How does an antibody grip a surface that mixes oily side chains, exposed backbone and many positive charges? Nonpolar groups favor burial, while polar groups need partners to replace the water they lose. This is the problem posed by a site spanning strand and helix on the bacterial toxin Doc, the death on curing protein. The structures and binding outcomes here are all computed predictions, with no affinity measurements behind them.

The target sequence: MSFTVVILHSAKIHLKDLKSYLTRQFSSATWQATYEQLKQAIRRLETQPYVGSIPEEIETLNLSQYRQVICGMNRIIYEVRDQTVYIHIIVDTRKNLQALLLKNLIQ

The starting antibody Fv: VH: QVQLQQSGAEVKKPGESLKISCEASGYNVNNSGIGWVRQMPGKGLEWMGIIYWNNGKTRYSPPFQGQVTITADRSITTAYLEWSSLKASDTAMYYCARAEGYWFESEYDPWGQGTLVTVSS VL: DIQMTQSPDSLAVSLGERATINCESSQTLSDDDDDDDELAWYQQKPGQPPKLLISWADTRASGVPDRFSGSGSGTSFTLTISSLQAEDVAVYYCQQAYNNTVTFGQGTRLEIK

In silico complex, binder last:
């Protein structure tokens, strides 16, 4: 069984920001490797949408519709609805997830 | 290994129909598409259109809208390009290519080996 | 439709020298937060299908040598080969995918001087 995956606009912006950050602070080679890892992680969700855990930061806030998968120093925050995976956030694991979720939900 | 295998070269006459194929293997085709590109002899690349595996939706470049039909059979992971009535001006090399990352339509990789179609009286 | 114009139509460059190929779009390939840098570069060697070199204007595809680099934004984009090798003889194409449309540039033929 395969799920449809939708990369939301917010996640596309996060990817562009991550590309800029990794290229400046490390190298374009680091970005290239990270991008490939992120693509593979997202493709895994096509067949294993429930493999991710609920992020600890939001579990107590009744936002349990969101799941995460860790990919290197980054995480992918997504939601599963009606056989569709919605990719909301792609960020460094050290970023404040509550603030990002509130920002993305309002927007 | 990701591969797109196209059907063999065709020699046709004007007015005949033709359906060429592109078989995808080595990856999960969901959430991706197959684009078709024409290259007339000695000329550049022309995007013809795309079909998405998950919903069968197509999009055509305006010059090709109504001139060809793009279809797919997901059960055998094969996409098709079809003419109902060939013209001599359809003589060209035709490539299929995977639109990698359904969400980034600027990444066509890999490409099939090409199908040469020759239409002459 | 978005027209993509490459320059030059052809060029000859000595082995080990820098080659520069330009691509100009008829309109900006971005809006506010979306579709920015939806530009790719492809290499087509004689008798072969095209091969993806660069996506997102500047991101090398897997397996592409680091002598290939892309740059640019808005309407103007550049492919650079920093030290030309014999196997780089090919026709190079830019491609845009902005706003549900796809167009290729006319191609630039690169030869060894």
């Amino acid at each position: 069984m395969s799920f449809t995956v939708v990369i939301l606009h917010s996640a596309k912006i996060h990817l562009k920001d991550l590309k800029s950050y990794l290229t400046r602070q490390f190298s374009s080679a680091t970005w290239q490797a990270t991008y490939e890892q992120l693509k593979q992680a997202i493709r895994r969700l096509e067949t294993q949408p429930y493999v991710g855990s609920i992020p600890e930061e939001i579990e107590t806030l009744n936002l349990s519709q969101y799941r995460q998968v860790i990919c290197g120093m980054n995480r992918i925050i997504y939601e599963v609805r009606d056989q569709t995976v919605y990719i909301h956030i792609i960020v460094d694991t050290r970023k404040n997830l509550q603030a990002l979720l509130l920002k993305n939900l309002i927007q | 290994q990701v591969q797109l295998q196209q059907s063999g070269a065709e020699v046709k006459k004007p007015g005949e129909s033709l359906k060429i194929s592109c078989e995808a293997s080595g990856y999960n085709v969901n959430n991706s598409g197959i684009g078709w590109v024409r290259q007339m002899p000695g000329k550049g690349l022309e995007w013809m259109g795309i079909i998405y595996w998950n919903n069968g939706k197509t999009r055509y470049s305006p010059p090709f809208q109504g001139q060809v039909t793009i279809t797919a059979d997901r059960s055998i992971t094969t996409a098709y390009l079809e003419w109902s009535s060939l013209k001599a001006s359809d003589t060209a090399m035709y490539y299929c290519a995977r639109a990698e990352g359904y969400w980034f339509e600027s990444e066509y990789d890999p490409w099939g080996q090409g199908t040469l179609v020759t239409v002459s009286s | 439709d978005i027209q993509m114009t490459q320059s030059p139509d052809s060029l000859a460059v000595s082995l080990g020298e820098r080659a520069t190929i330009n691509c100009e779009s008829s309109q900006t390939l971005s809006d506010d937060d979306d579709d920015d840098d939806e530009l790719a570069w492809y290499q087509q060697k004689p008798g072969q299908p095209p091969k993806l070199l660069i996506s997102w204007a500047d991101t090398r595809a897997s397996g592409v040598p680091d002598r290939f680099s892309g740059s640019g934004s808005g309407t103007s984009f550049t492919l650079t080969i920093s030290s030309l090798q014999a196997e780089d003889v090919a026709v190079y194409y830019c491609q845009q995918a902005y706003n549900n449309t796809v167009t290729f540039g006319q191609g630039t033929r690169l030869e060894i001087k």

Residues are numbered sequentially along each chain, not by an antibody scheme. Each variant is made from, and compared with, the best design so far, called the template.

Suppose someone swaps in histidine in place of heavy-chain Asn30. Is that a predicted upgrade for binding? Yes, an upgrade. In CDR-H1, asparagine only grazes the target's Ser2, whereas histidine packs against it and hydrogen-bonds to Thr4. A ring that offers both surface and polar atoms seems to suit these small hydroxyl-bearing residues, even though heavy-chain Asn28 loses its hydrogen bond to the target's Glu46. His30 joins the template.

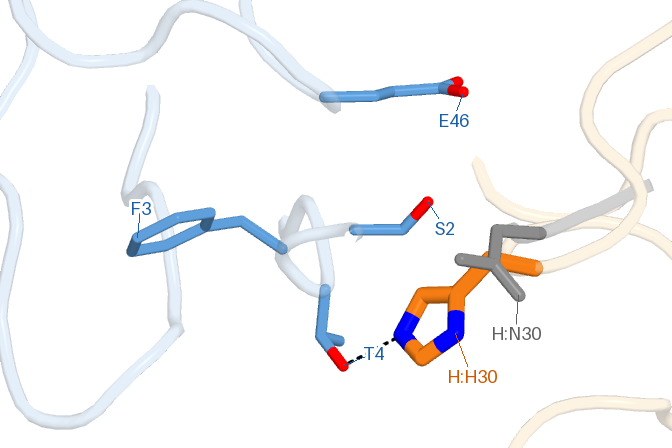
Histidine (orange) replaces heavy-chain Asn30 (gray) near the target's Ser2, Phe3, Thr4 and Glu46 (blue). The close-ups each come from a single predicted structure, whose polar contacts are dashed; the text follows the consensus of the predictions, so the two can differ.

Do lysine in place of light-chain Trp56 and methionine in place of light-chain Asp58 bring about stronger predicted binding? No, it weakens greatly, and the template stands. In CDR-L2, Trp56 lies against the target's Leu15, Lys16, Lys19 and Trp31, with a backbone hydrogen bond to Lys19, while Asp58 forms a salt bridge to Lys19. The variant cannot be placed reliably. Adding positive charge and removing an acid beside target lysines is a plausible cause, but neither edit can be singled out.

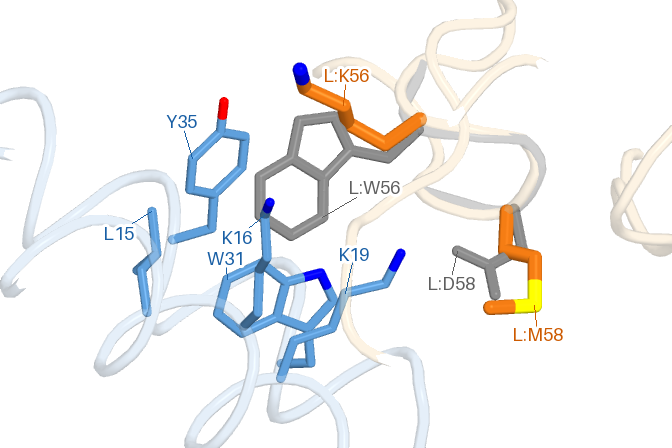
Light-chain Lys56 and Met58, replacing tryptophan and aspartate, are laid onto the earlier pose by the target's Leu15, Lys16, Lys19, Trp31 and Tyr35.

With glutamate in place of light-chain Asp36, is the binder predicted to attach better than before? No, about as before, so aspartate stays. This CDR-L1 residue packs against the target's Lys16 and forms a salt bridge with it. The longer glutamate keeps the packing without the bridge, perhaps because negative charge nearby serves almost as well.

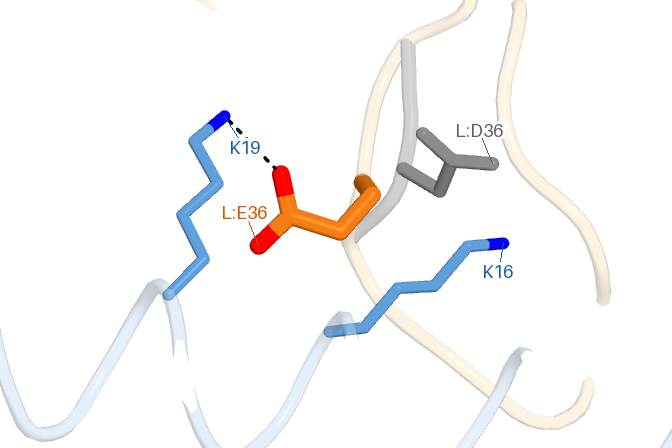
Glutamate replaces light-chain Asp36 near the target's Lys16 and Lys19.

Where is a variant with histidine in place of heavy-chain Asn31 and leucine in place of light-chain Arg60 predicted to land relative to the template? Far below it, and both edits are dropped. Asn31, in CDR-H1, hydrogen-bonds to the backbone of the target's Phe3 and Val5 and packs against Thr4, Val5 and Glu46. Arg60, in CDR-L2, makes a backbone hydrogen bond to the target's Gln32. No trustworthy pose emerges for the variant. A small amide that both donates and accepts hydrogen bonds may be hard to replace along a strand, though either edit could be responsible.

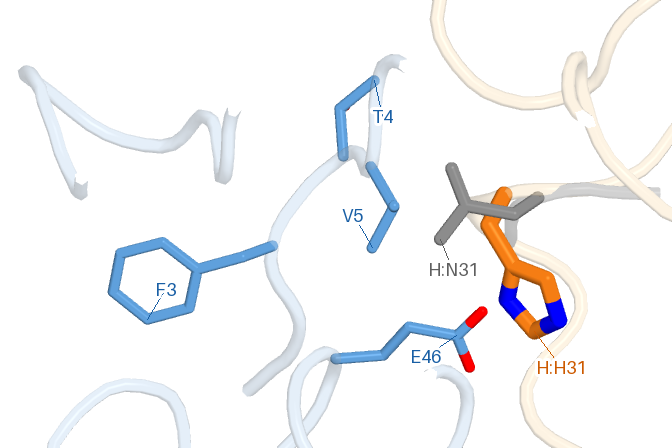
Histidine replaces heavy-chain Asn31 beside the target's Phe3, Thr4, Val5 and Glu46.

Suppose glutamine goes in place of light-chain Trp56. Would that be an upgrade in predicted binding? No, more of a wash, and tryptophan stays. Glutamine gives up the ring's broad packing but keeps the backbone hydrogen bond to the target's Lys19 and adds a hydrogen bond to Tyr35. Light-chain Asp34 also loses its salt bridge to the target's Lys16. The ring appears dispensable, so its loss alone is unlikely to explain the earlier lysine and methionine result.

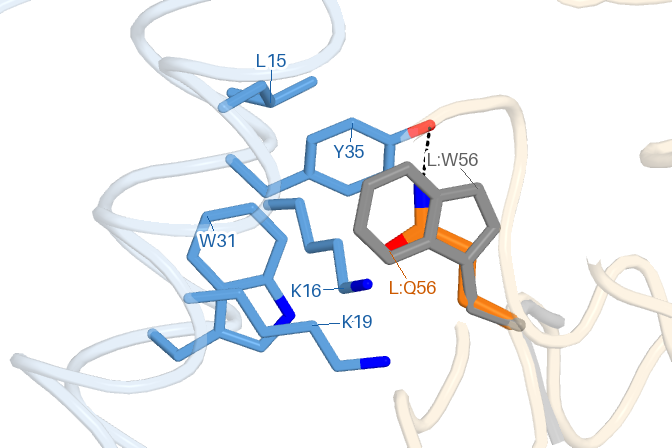
Glutamine replaces light-chain Trp56 among the target's Leu15, Lys16, Lys19, Trp31 and Tyr35.

Does tryptophan in place of heavy-chain Tyr102 bring about stronger modelled binding? Yes, stronger binding is predicted. In CDR-H3, tyrosine rests on the target's Val5, Ile7 and Ile42. Tryptophan keeps those contacts, extends to Lys39, Arg43 and Glu46, and hydrogen-bonds to Glu46. Its larger ring probably fills this hydrophobic patch between strand and helix more fully, reaching the nonpolar stems of the charged residues around it. Trp102 is carried forward.

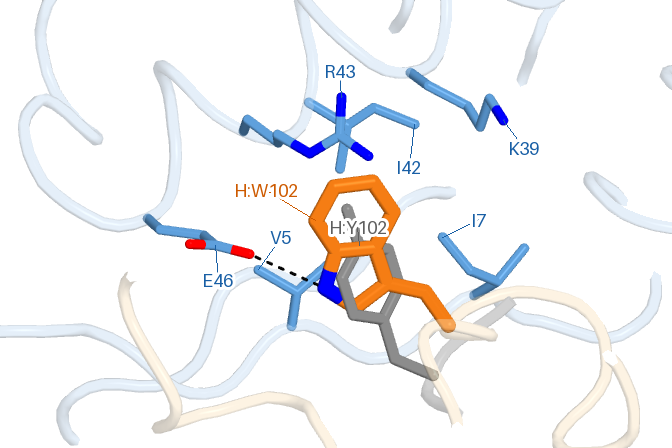
Tryptophan replaces heavy-chain Tyr102 among the target's Val5, Ile7, Lys39, Ile42, Arg43 and Glu46.

With threonine in place of heavy-chain Gly101 and glutamine in place of heavy-chain Glu107, is the binder expected to attach better? Yes, it attaches better in the prediction, and both edits enter the template. The contacts do not explain why. In CDR-H3, position 101 makes no lasting contact either way, position 107 merely shifts from brushing the target's Tyr35 to brushing Lys39, and heavy-chain Trp102 stops packing on Arg43. Replacing flexible glycine might steady the loop, but the edits are not separated.

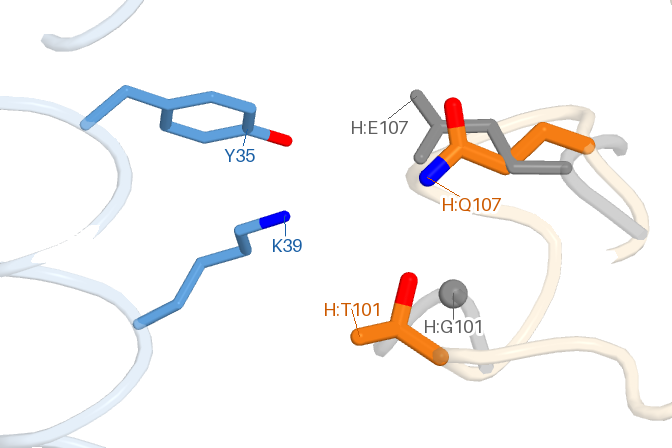
Glutamine and threonine replace heavy-chain Glu107 and Gly101, shown with the target's Tyr35 and Lys39.

Where does serine in place of heavy-chain Asn31, together with isoleucine in place of light-chain Arg60, land in predicted binding? Far below the template, which is kept. Serine hydrogen-bonds to the target's Val5 backbone and Glu46, but loses asparagine's bond to Phe3 and its packing. Isoleucine retains the backbone bond to the target's Gln32 and packs against it. Light-chain Ala61 also bonds to Gln32, and heavy-chain Trp102 regains the target's Arg43. The poorer fit along the strand may outweigh these gains, although the loss of Arg60 again clouds the cause.

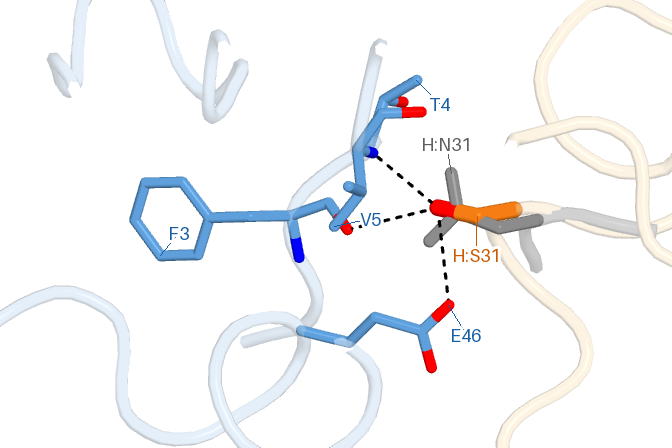
Serine replaces heavy-chain Asn31 beside the target's Phe3, Thr4, Val5 and Glu46.

Suppose someone tries leucine in place of light-chain Asp33. Is an upgrade in binding predicted? No, a downgrade, so the edit is set aside. This CDR-L1 aspartate has no persistent target contact, and leucine just skims the target's His9. The acid may help from a distance, by attracting nearby lysines or keeping the loop well hydrated.

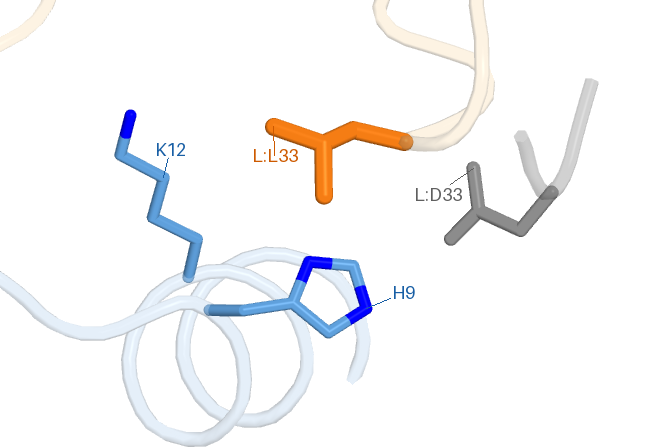
Leucine replaces light-chain Asp33 near the target's His9 and Lys12, with the old binder laid onto the new pose.

Does glutamate in place of light-chain Asp33 strengthen computed binding? No, it roughly matches the template, which stays. Neither acid holds on to the target, though elsewhere heavy-chain Trp102 resumes packing on Arg43. Set beside leucine, this suggests that charge or polarity matters more here than exact length.

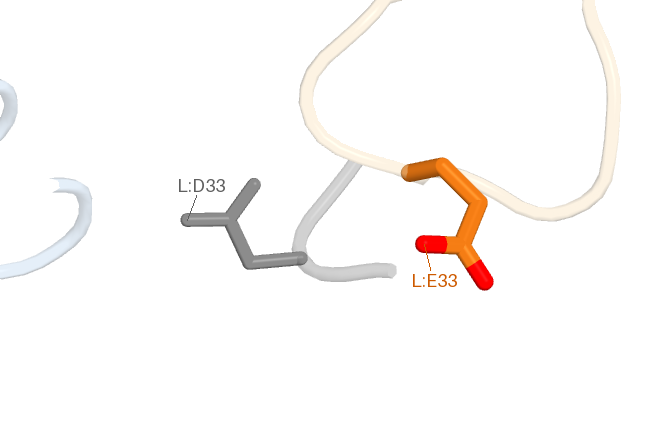
Glutamate replaces light-chain Asp33, with the old binder laid onto the new pose and no target residue close enough to draw.

With leucine in place of heavy-chain Phe104 and aspartate in place of light-chain Glu38, is the binder predicted to attach better? No, about as before, and neither edit is kept. In CDR-H3, leucine packs on the target's Lys12 as phenylalanine does, while neither acid at CDR-L1 position 38 makes a stable contact. Heavy-chain Trp102 again reaches the target's Arg43. Both edits preserve the side chain's general character, which may be enough.

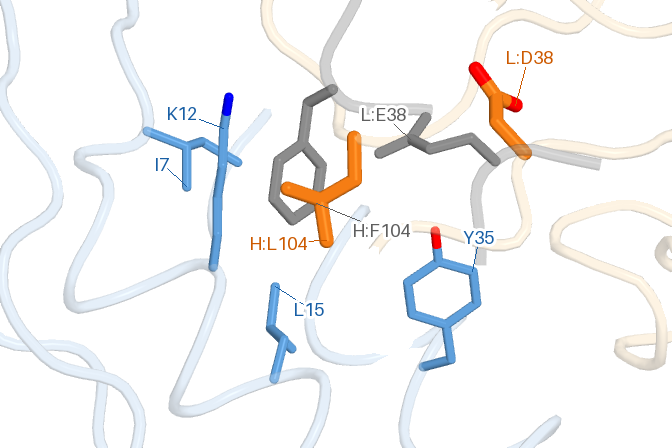
Leucine replaces heavy-chain Phe104 and aspartate replaces light-chain Glu38, shown with the target's Ile7, Lys12, Leu15 and Tyr35.

Where does proline in place of heavy-chain Asn28 leave predicted binding relative to the template? On par, so the template is unchanged. This CDR-H1 position trades a hydrogen bond to the target's Ser2 for packing against Glu46 and Thr47, and heavy-chain Trp102 picks up Arg43. The exchange of polar for nonpolar contact seems about even.

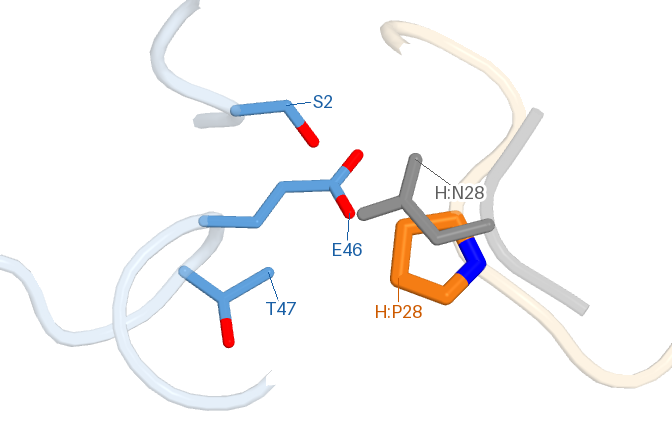
Proline replaces heavy-chain Asn28 near the target's Ser2, Glu46 and Thr47.

Suppose isoleucine goes in place of light-chain Asp31. Would predicted binding get an upgrade? No, it is a wash, and aspartate remains. Neither side chain engages the target steadily from this CDR-L1 position, although light-chain Thr59 stops packing on the target's Trp31. Apparently not every acid in this loop is equally important.

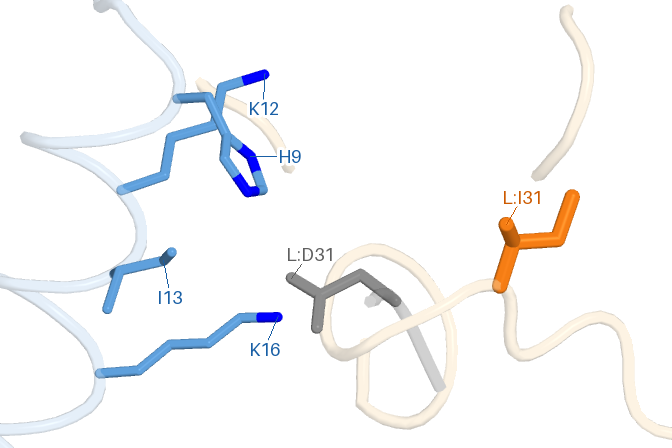
Isoleucine replaces light-chain Asp31 near the target's His9, Lys12, Ile13 and Lys16.

Do leucine in place of light-chain Asp31 and aspartate in place of light-chain Thr59 bring about stronger predicted binding? No, it falls sharply, and both are discarded. Position 31 still lacks a steady contact. In CDR-L2, Thr59 packs on and hydrogen-bonds to the target's Trp31. Aspartate keeps that bond but packs on Lys19 instead, forming a salt bridge, while light-chain Trp56 loses its backbone bond to that lysine. Since the similar isoleucine is tolerated at position 31, Asp59 is the likelier cause, though it is not tested alone. A new salt bridge need not repay the contacts it disturbs.

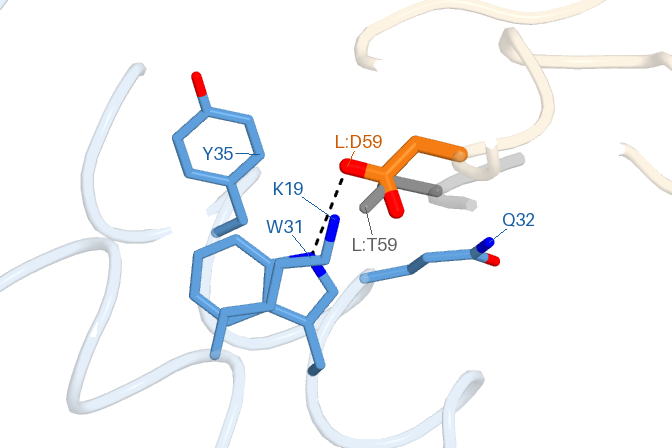
Aspartate replaces light-chain Thr59 among the target's Lys19, Trp31, Gln32 and Tyr35.

With proline in place of heavy-chain Asn28 and valine in place of heavy-chain Gln107, is the binder expected to attach better? Yes, it is, and this variant becomes the template. Proline again exchanges the bond to the target's Ser2 for packing on Glu46 and Thr47. Valine loses glutamine's faint touch on Lys39 and makes no steady contact. Meanwhile heavy-chain Asn31 gains a hydrogen bond to the target's Glu46, and Trp102 packs on Arg43. Proline alone makes little difference, so the gain appears to need valine, by itself or in combination, perhaps through the shape of CDR-H3.

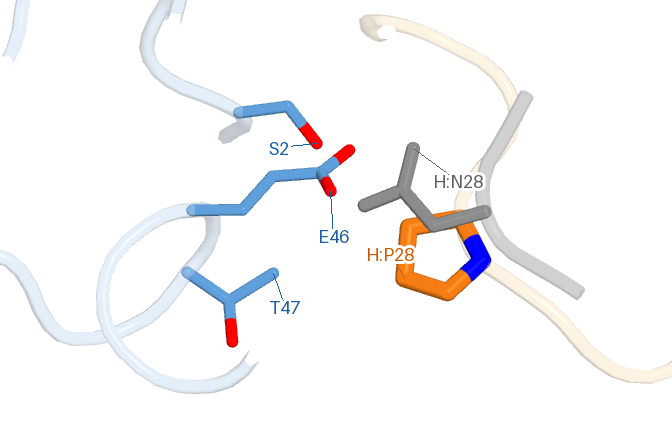
Proline replaces heavy-chain Asn28, with the target's Ser2, Glu46 and Thr47 drawn.

Where is the variant with tyrosine in place of light-chain Asp33 predicted to land? Below the template, which stands. Tyrosine packs against the target's His9, where aspartate has no steady partner. As with leucine, reaching His9 seems not to compensate for giving up a small, charged side chain.

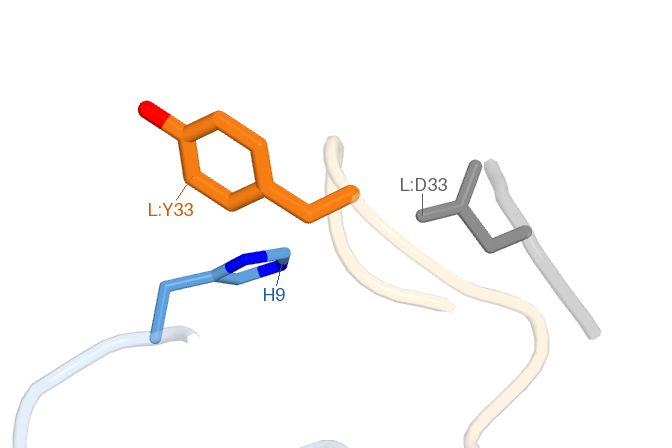
Tyrosine replaces light-chain Asp33 near the target's His9, with the old binder laid onto the new pose.

The best design overall carries heavy-chain Pro28, His30, Thr101, Trp102 and Val107, with the light chain unchanged. It is predicted to bind far better than the start, through a confidently modelled interface.

Its sequence: VH: QVQLQQSGAEVKKPGESLKISCEASGYPVHNSGIGWVRQMPGKGLEWMGIIYWNNGKTRYSPPFQGQVTITADRSITTAYLEWSSLKASDTAMYYCARAETWWFESVYDPWGQGTLVTVSS VL: DIQMTQSPDSLAVSLGERATINCESSQTLSDDDDDDDELAWYQQKPGQPPKLLISWADTRASGVPDRFSGSGSGTSFTLTISSLQAEDVAVYYCQQAYNNTVTFGQGTRLEIK

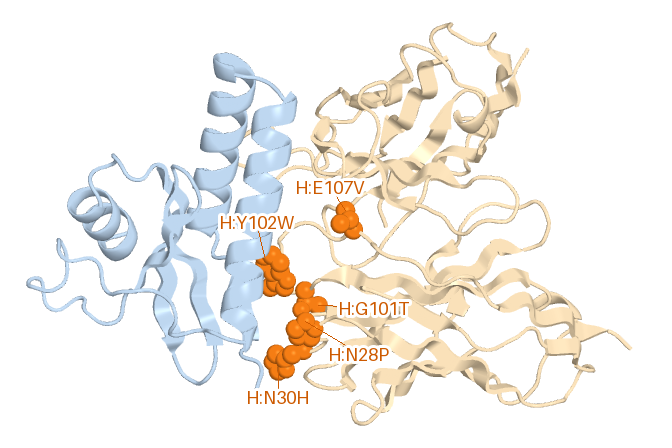
The whole final complex shows the target in pale blue and the binder in pale orange, with side chains that differ from the start as orange spheres.

What, then, does this target want? The predictions favor a large aromatic at heavy-chain 102, covering the target's Val5, Ile7 and Ile42, beside heavy-chain Trp103 on Ile7, Leu15, Tyr35 and Lys39. Along the target's strand they favor heavy-chain His30 and retaining Asn31 for its hydrogen bonds to the backbone. Uncharged threonine and valine at heavy-chain 101 and 107 belong to improved variants despite making no steady contact.

Acids meet the target's positive charges in the final model: heavy-chain Glu100 pairs with Arg43, light-chain Asp31, Asp34, Asp36 and Glu38 with Lys12 or Lys16, and light-chain Asp58 with Lys19. Light-chain 33 favors an acid too, light-chain 56 accepts tryptophan or glutamine, and small, neutral light-chain Thr59 fits against the target's Trp31.

The predictions argue against leucine or tyrosine at light-chain 33 and, less certainly, aspartate at light-chain 59. They also disfavor combining light-chain Lys56 with Met58, or replacing heavy-chain Asn31 and light-chain Arg60 together.